# Reading an antibody interface on a DUF4440 protein

The target is a DUF4440 domain-containing protein from Caenorhabditis, or possibly one domain of it.

Target sequence: MSKEEFQKIHDEMRALKTAGKHDEFAKKFAAKDAIFMGPLHDPCNAADAAKLAGSEKMAALVKSDFNVKIDDITQLGDVVIERCTITAKLPTGDKTGWSLAVWVKEGGAWKIRNSCTTFKAPIPQQ

Starting antibody Fv: VH: EVQLVQSGAEVKKPGESLKISCKGSGYTFTNYFIGWVRQMPGKGLEWMGVINPEQSKTRYSPSFQGQVTISADKSISTAYLQWSSLKASDTAMYYCARSPETEEALLGIFGMDVWGKGTTVTVSS VL: QSVLTQPPSASGTPGQRVTISCSGSSSNIGNNYVYWYQQLPGTAPKLFIYRNNKRPSGVPDRFSGSKSGTSASLAISGLRSEDEADYYCAASDSKVLILVFGTGTKVTVL

Structure prediction before any mutation:
Amino acid sequence: MSKEEFQKIHDEMRALKTAGKHDEFAKKFAAKDAIFMGPLHDPCNAADAAKLAGSEKMAALVKSDFNVKIDDITQLGDVVIERCTITAKLPTGDKTGWSLAVWVKEGGAWKIRNSCTTFKAPIPQQ
Amino acid sequence: EVQLVQSGAEVKKPGESLKISCKGSGYTFTNYFIGWVRQMPGKGLEWMGVINPEQSKTRYSPSFQGQVTISADKSISTAYLQWSSLKASDTAMYYCARSPETEEALLGIFGMDVWGKGTTVTVSS
Amino acid sequence: QSVLTQPPSASGTPGQRVTISCSGSSSNIGNNYVYWYQQLPGTAPKLFIYRNNKRPSGVPDRFSGSKSGTSASLAISGLRSEDEADYYCAASDSKVLILVFGTGTKVTVL
Repeated sequence: MSKEEFQKIHDEMRALKTAGKHDEFAKKFAAKDAIFMGPLHDPCNAADAAKLAGSEKMAALVKSDFNVKIDDITQLGDVVIERCTITAKLPTGDKTGWSLAVWVKEGGAWKIRNSCTTFKAPIPQQ
Repeated sequence: EVQLVQSGAEVKKPGESLKISCKGSGYTFTNYFIGWVRQMPGKGLEWMGVINPEQSKTRYSPSFQGQVTISADKSISTAYLQWSSLKASDTAMYYCARSPETEEALLGIFGMDVWGKGTTVTVSS
Repeated sequence: QSVLTQPPSASGTPGQRVTISCSGSSSNIGNNYVYWYQQLPGTAPKLFIYRNNKRPSGVPDRFSGSKSGTSASLAISGLRSEDEADYYCAASDSKVLILVFGTGTKVTVL
């Protein structure tokens, strides 16, 4: 599995997110027992992640210009470990973050089994 | 000690320009947003806008968009609020305050934890 | 664009509990953290409550905040004369990506 093949997957993922098709995103790309971790929420399943992504709370963030760059792909049989750099253009400035994703094959398709996303933030000073 | 030191009181005439300042000390200036708040005499607090000093990125309340300019010079840890042409209705107290940049900032602009003492601006003919 | 609505005044005698409401919408209080500020006469506002119910260091524990749905509340238990001030709630509004303040409540100690 090449970076080019995974980039096509990310392009599809981006298209569904941009179209607001969060349920279709989860159905196509989330593994059966997938858990999504990140800032702003407790670890959650695919259905709850889709619901959150479509919420009024997340609307401004979801509309933001996100760029995902694949930094590394390691394939171990039917498991892929993927590390990405994320750049979000927000009204208050650009944010840089990273994700780590574990992909598995289900029914011949690559699906996210686990993901964790974080963004750089300075430690508050007192 | 974390401080925001604002420039002194201003007495101006309508049509004049003005630039007031807010200097941060005792912390890493570019780790925080700087917001500006207007308080007209006897009235409540009005959020005017915010700047990310690291990137010079600004966000204005719709009520103040095009009415003022918010800027910063991070090399001297200073934010500014500027009018090109003052009106009598600009008579007010103006506060600067810092907002932490945290992961929750992905959702919006958070409240302000340290405030300057304010700059009184009086505009009269 | 919405303003957060507060009662214009509240009063109590020393030792009483005073509660200040703050009413907003789903795009601000409903989805975002609520902050409360105290403004003593002639001074700058000071942060008293953040993240709905947390107090910064130095704020007395007789001040407490809460949030339910699209409304928030500041409670002052054991009211003291030094609590006489204006109180403002604030929250981000996700729809317009700004911070909005409440209309303010003047607390009087009788």

The site spans a helix (E56 to L61), the P39–L40 loop, a loop and strand (L90 to K95), and the tail from F119 onward. Numbering is sequential along each chain, and antibody residues are marked heavy or light. Nothing here is measured: structures and binding outcomes are all predictions. Each variant is built on, and compared with, the best design so far, called the template.

## The heavy-chain loops and CDR-L1

What happens to binding with heavy K57->Y? It is predicted to weaken greatly. This CDR-H2 lysine lies against target T92 and G93, while the variant has no reliable pose. A rigid ring may suit that turn less than a flexible chain.

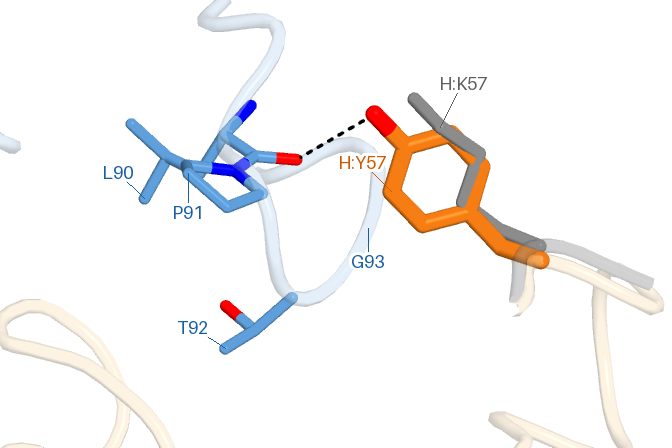
Heavy K57->Y near target T92 and G93, with the old side chain gray, the new one orange and target residues blue. Dashes in these pictures mark polar contacts in a single prediction; the text counts only contacts that most of the models share.

Is heavy T102->Y with light S27->N affinity-enhancing, reducing or neutral? Reducing, by prediction. Heavy T102 only grazes target K95 and A121, as light S27 does target E56. The variant cannot be placed with confidence; added bulk at either position may be responsible.

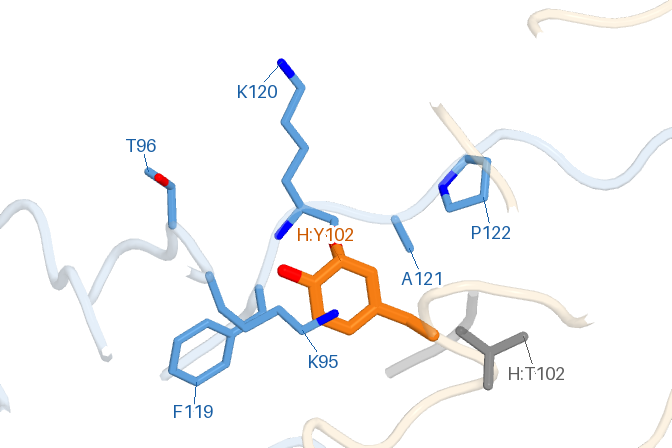
Heavy T102->Y near target K95 and A121.

Would heavy E104->I with heavy I109->F bind any differently? Yes, more weakly in the model. In the template, these CDR-H3 residues respectively brush target L40 and rest on target T92. The pose becomes uncertain, so extra hydrophobicity alone seems insufficient.

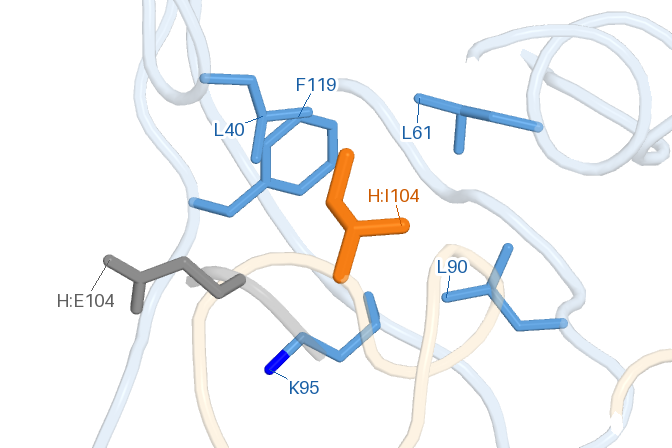
Heavy E104->I, overlaid on the template's pose, near target L40 and L61.

What do heavy L107->A and light S27->Y do to binding? It is predicted to fall sharply, with no dependable pose. Heavy L107 nestles against target L40 and K57, which alanine may be too short to reach, though the tyrosine near target E56 could also be the cause.

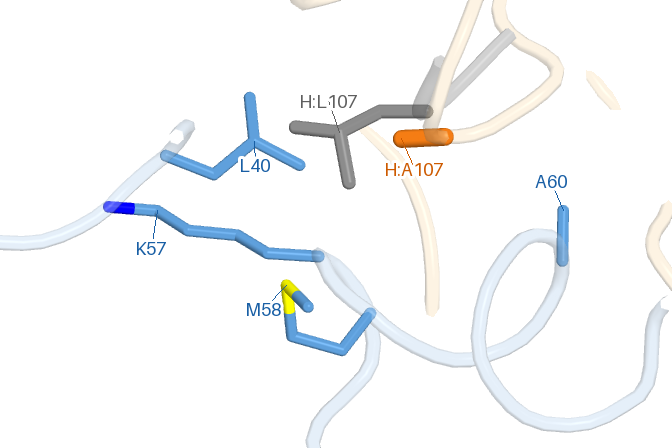
Heavy L107->A near target L40 and K57.

Which category fits heavy L107->I with light S26->N? Affinity-neutral, as modelled. Isoleucine keeps target L40 and K57 and adds M58, while asparagine loses the serine's hydrogen bond to target E56. The effects may cancel, or both be small.

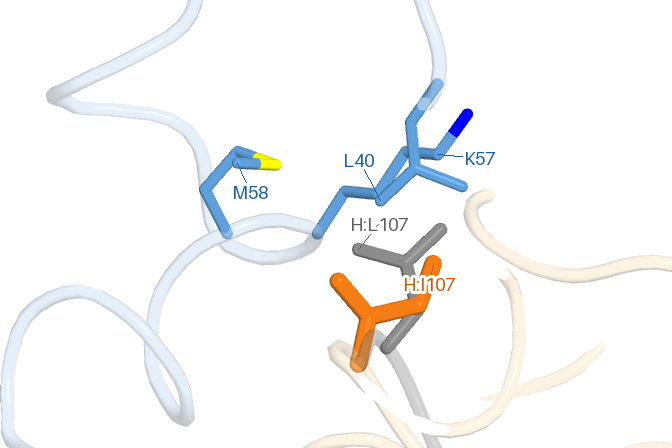
Heavy L107->I near target L40, K57 and M58.

Would heavy Q55->F with light S26->T change binding? Yes, it is computed to be far weaker, and the pose is unresolved. Heavy Q55 lies along target G93 and D94 and hydrogen-bonds to the D94 backbone, which a phenyl ring cannot do. That is a plausible cause, although the serine bonded to target E56 changes too.

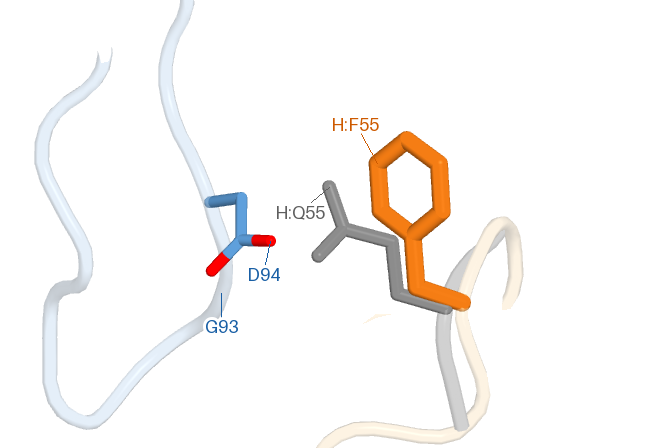
Heavy Q55->F, overlaid on the template's pose, near target G93 and D94.

What happens with light S26->M and light L97->I? Predicted binding is roughly unchanged. Methionine gives up the hydrogen bond to target E56, and the CDR-L3 isoleucine keeps target P91 but loses A60. Heavy E101 also slips off target P122. These contacts appear dispensable, and the starting design remains the template.

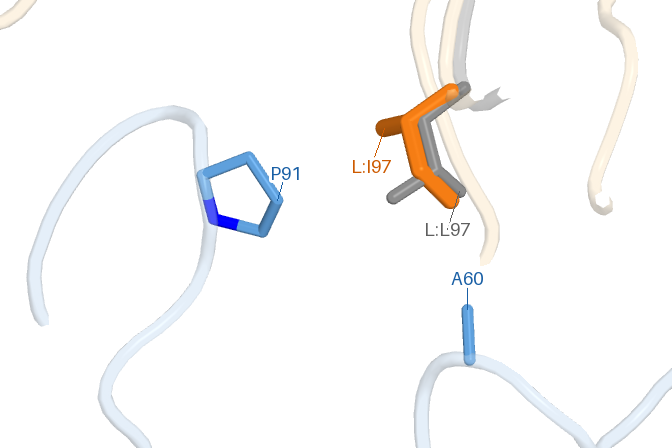
Light L97->I near target A60 and P91.

## CDR-H3 and its light-chain neighbours

Does heavy L107->R enhance affinity, reduce it or leave it alone? The prediction is a reduction, with no trustworthy pose. A long, positive side chain is probably a poor match for greasy target L40 and the like charge of target K57.

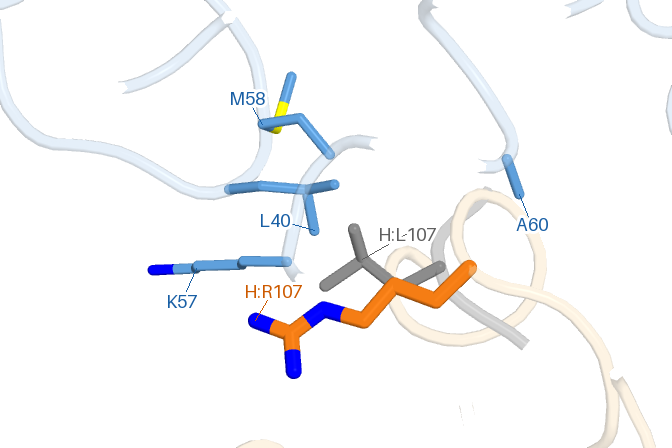
Heavy L107->R near target L40 and K57.

Would heavy E101->D with heavy L107->V bind differently? Yes, more strongly by prediction. Aspartate preserves the salt bridge to target K95 and the contact with P122. Valine retains target L40 and K57 and adds M58, although heavy L106 loses target L40 in this model. Shorter side chains may seat the loop better, but neither can be credited separately. Both mutations enter the template.

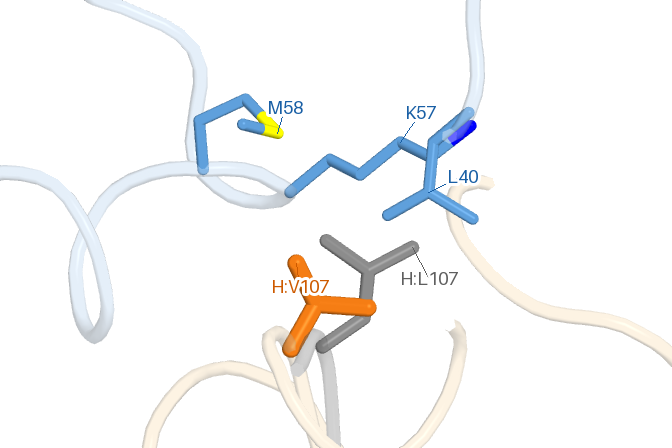
Heavy L107->V near target L40, K57 and M58.

What follows from heavy T102->S with light N31->S? Predicted binding improves, and both are carried forward. Heavy S102 still just skims target K95 and A121, and light S31 meets target K57 as the asparagine did. These unchanged contacts do not explain the gain.

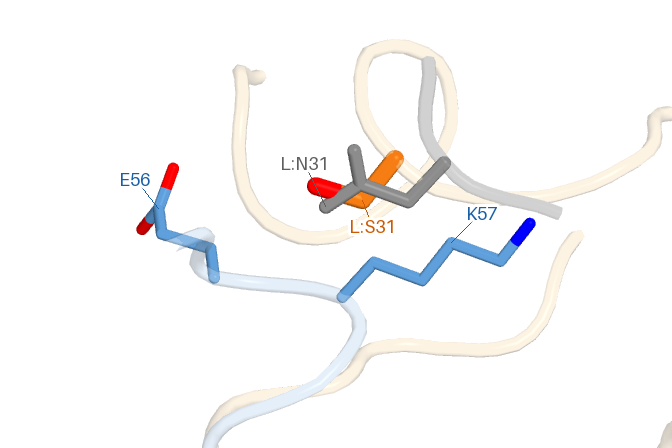
Light N31->S near target E56 and K57.

How should heavy D101->Y with light K95->Y be classed? As strongly affinity-reducing in the model, with no credible pose. Tyrosine cannot replace the aspartate's salt bridge to target K95. Since light K95 has only a glancing contact with target E56, the lost acid is the likelier cause, though it is not isolated.

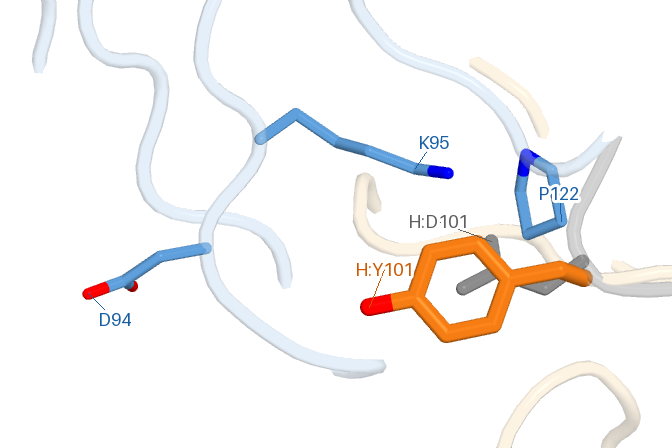
Heavy D101->Y, overlaid on the template's pose, near target K95 and P122.

Would light S31->G alter binding? Yes, it is expected to be weaker. Glycine scarcely reaches target K57, and a new hydrogen bond from the light S27 backbone to target E56 does not compensate. A small side chain seems useful here, for packing or for restraining the loop.

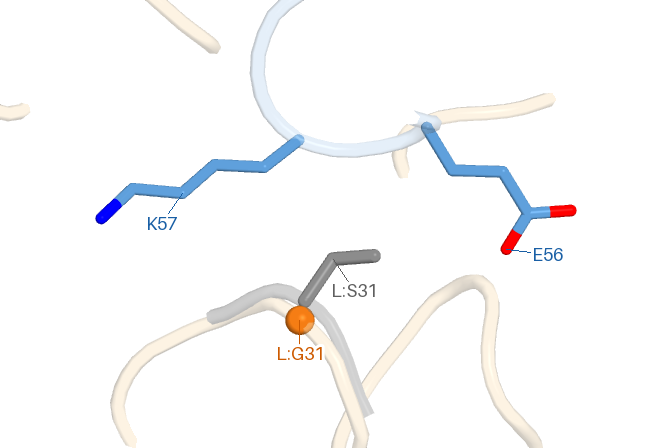
Light S31->G near target E56 and K57.

What happens to binding with heavy F110->S? It is predicted to improve, and this variant becomes the template. Neither side chain holds a steady contact with the target. Elsewhere, heavy N31 gains a hydrogen bond to target Q125 and heavy I109 leaves target T92, suggesting an indirect effect through loop shape.

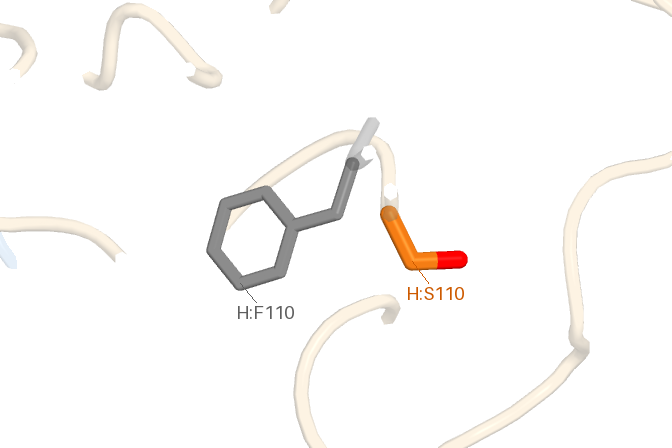
Heavy F110->S, with no target residue close enough to be drawn.

Is heavy E104->V with heavy L106->Y enhancing, reducing or neutral? Greatly reducing, by prediction, and the pose is undetermined. Heavy E104 merely skirts target L40, but heavy L106 sits among target P39, L40, L61, K95 and F119. Tyrosine may overfill that hollow, although both variants that make heavy position 104 hydrophobic fare poorly.

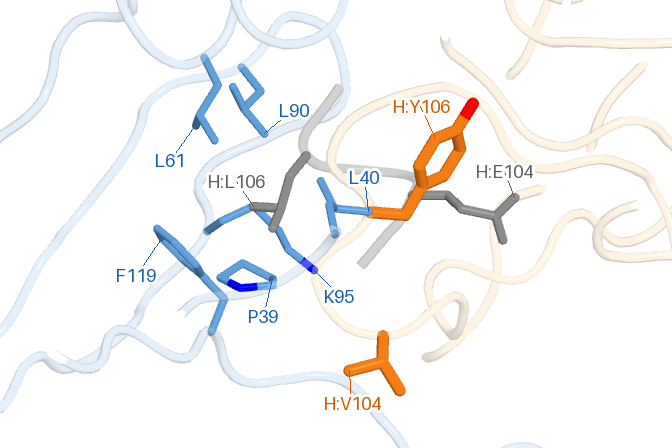
Heavy L106->Y and heavy E104->V, overlaid on the template's pose, near target L40, L61 and F119.

Would heavy K57->Y with heavy V107->L bind any differently? Yes, far more weakly in the model. Tyrosine keeps target T92 and G93, while leucine keeps target L40 and K57 and trades L61 for M58. Farther away, heavy Y27, N31 and R98 lose their contacts with target Q125. Having also fared badly alone, the tyrosine is the main suspect, though its local contacts do not show why.

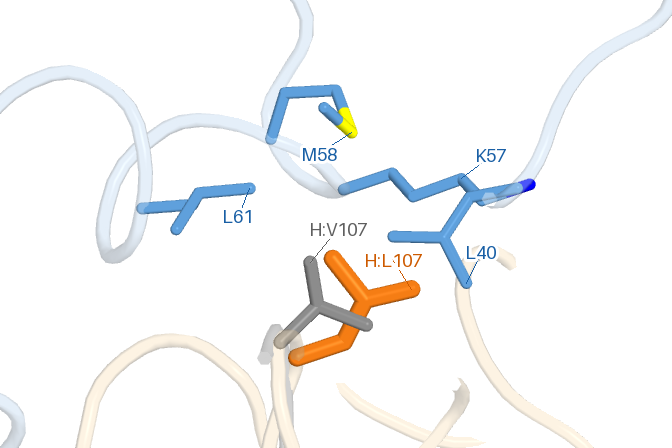
Heavy V107->L near target L40, K57, M58 and L61.

## The whole interface

The best design carries heavy E101->D, T102->S, L107->V and F110->S, plus light N31->S. It has a confident pose and is predicted to bind far better than the start.

Final sequence: VH: EVQLVQSGAEVKKPGESLKISCKGSGYTFTNYFIGWVRQMPGKGLEWMGVINPEQSKTRYSPSFQGQVTISADKSISTAYLQWSSLKASDTAMYYCARSPDSEEALVGISGMDVWGKGTTVTVSS VL: QSVLTQPPSASGTPGQRVTISCSGSSSNIGSNYVYWYQQLPGTAPKLFIYRNNKRPSGVPDRFSGSKSGTSASLAISGLRSEDEADYYCAASDSKVLILVFGTGTKVTVL

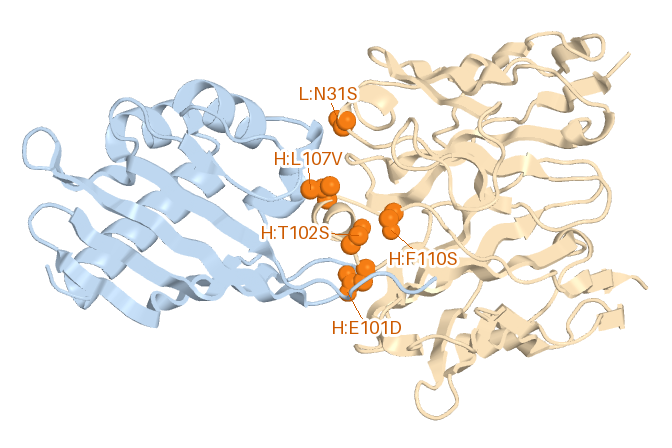
The final complex, with the target pale blue, the antibody pale orange and side chains that differ from the start as orange spheres.

The predictions favor an aliphatic CDR-H3 tip, with heavy L106 in the hollow by target L40, L61 and F119, and heavy V107 beside it. They favor an acid at heavy 101 facing target K95, and serines at heavy 102, heavy 110 and light 31. Heavy F33, N52, Q55 and K57 hold target T92 to D94 through packing and backbone hydrogen bonds, while heavy Y27, T28, N31, Y32 and R98 gather around target Q125. Light S26 and L97 appear more tolerant.

The models argue against tyrosine at heavy 57, arginine at heavy 107 and glycine at light 31. Every variant that introduces an aromatic ring is predicted to bind worse, though most carry a second mutation. Overall, they favor compact side chains that preserve the salt bridge and the hydrogen bonds to the target's backbone.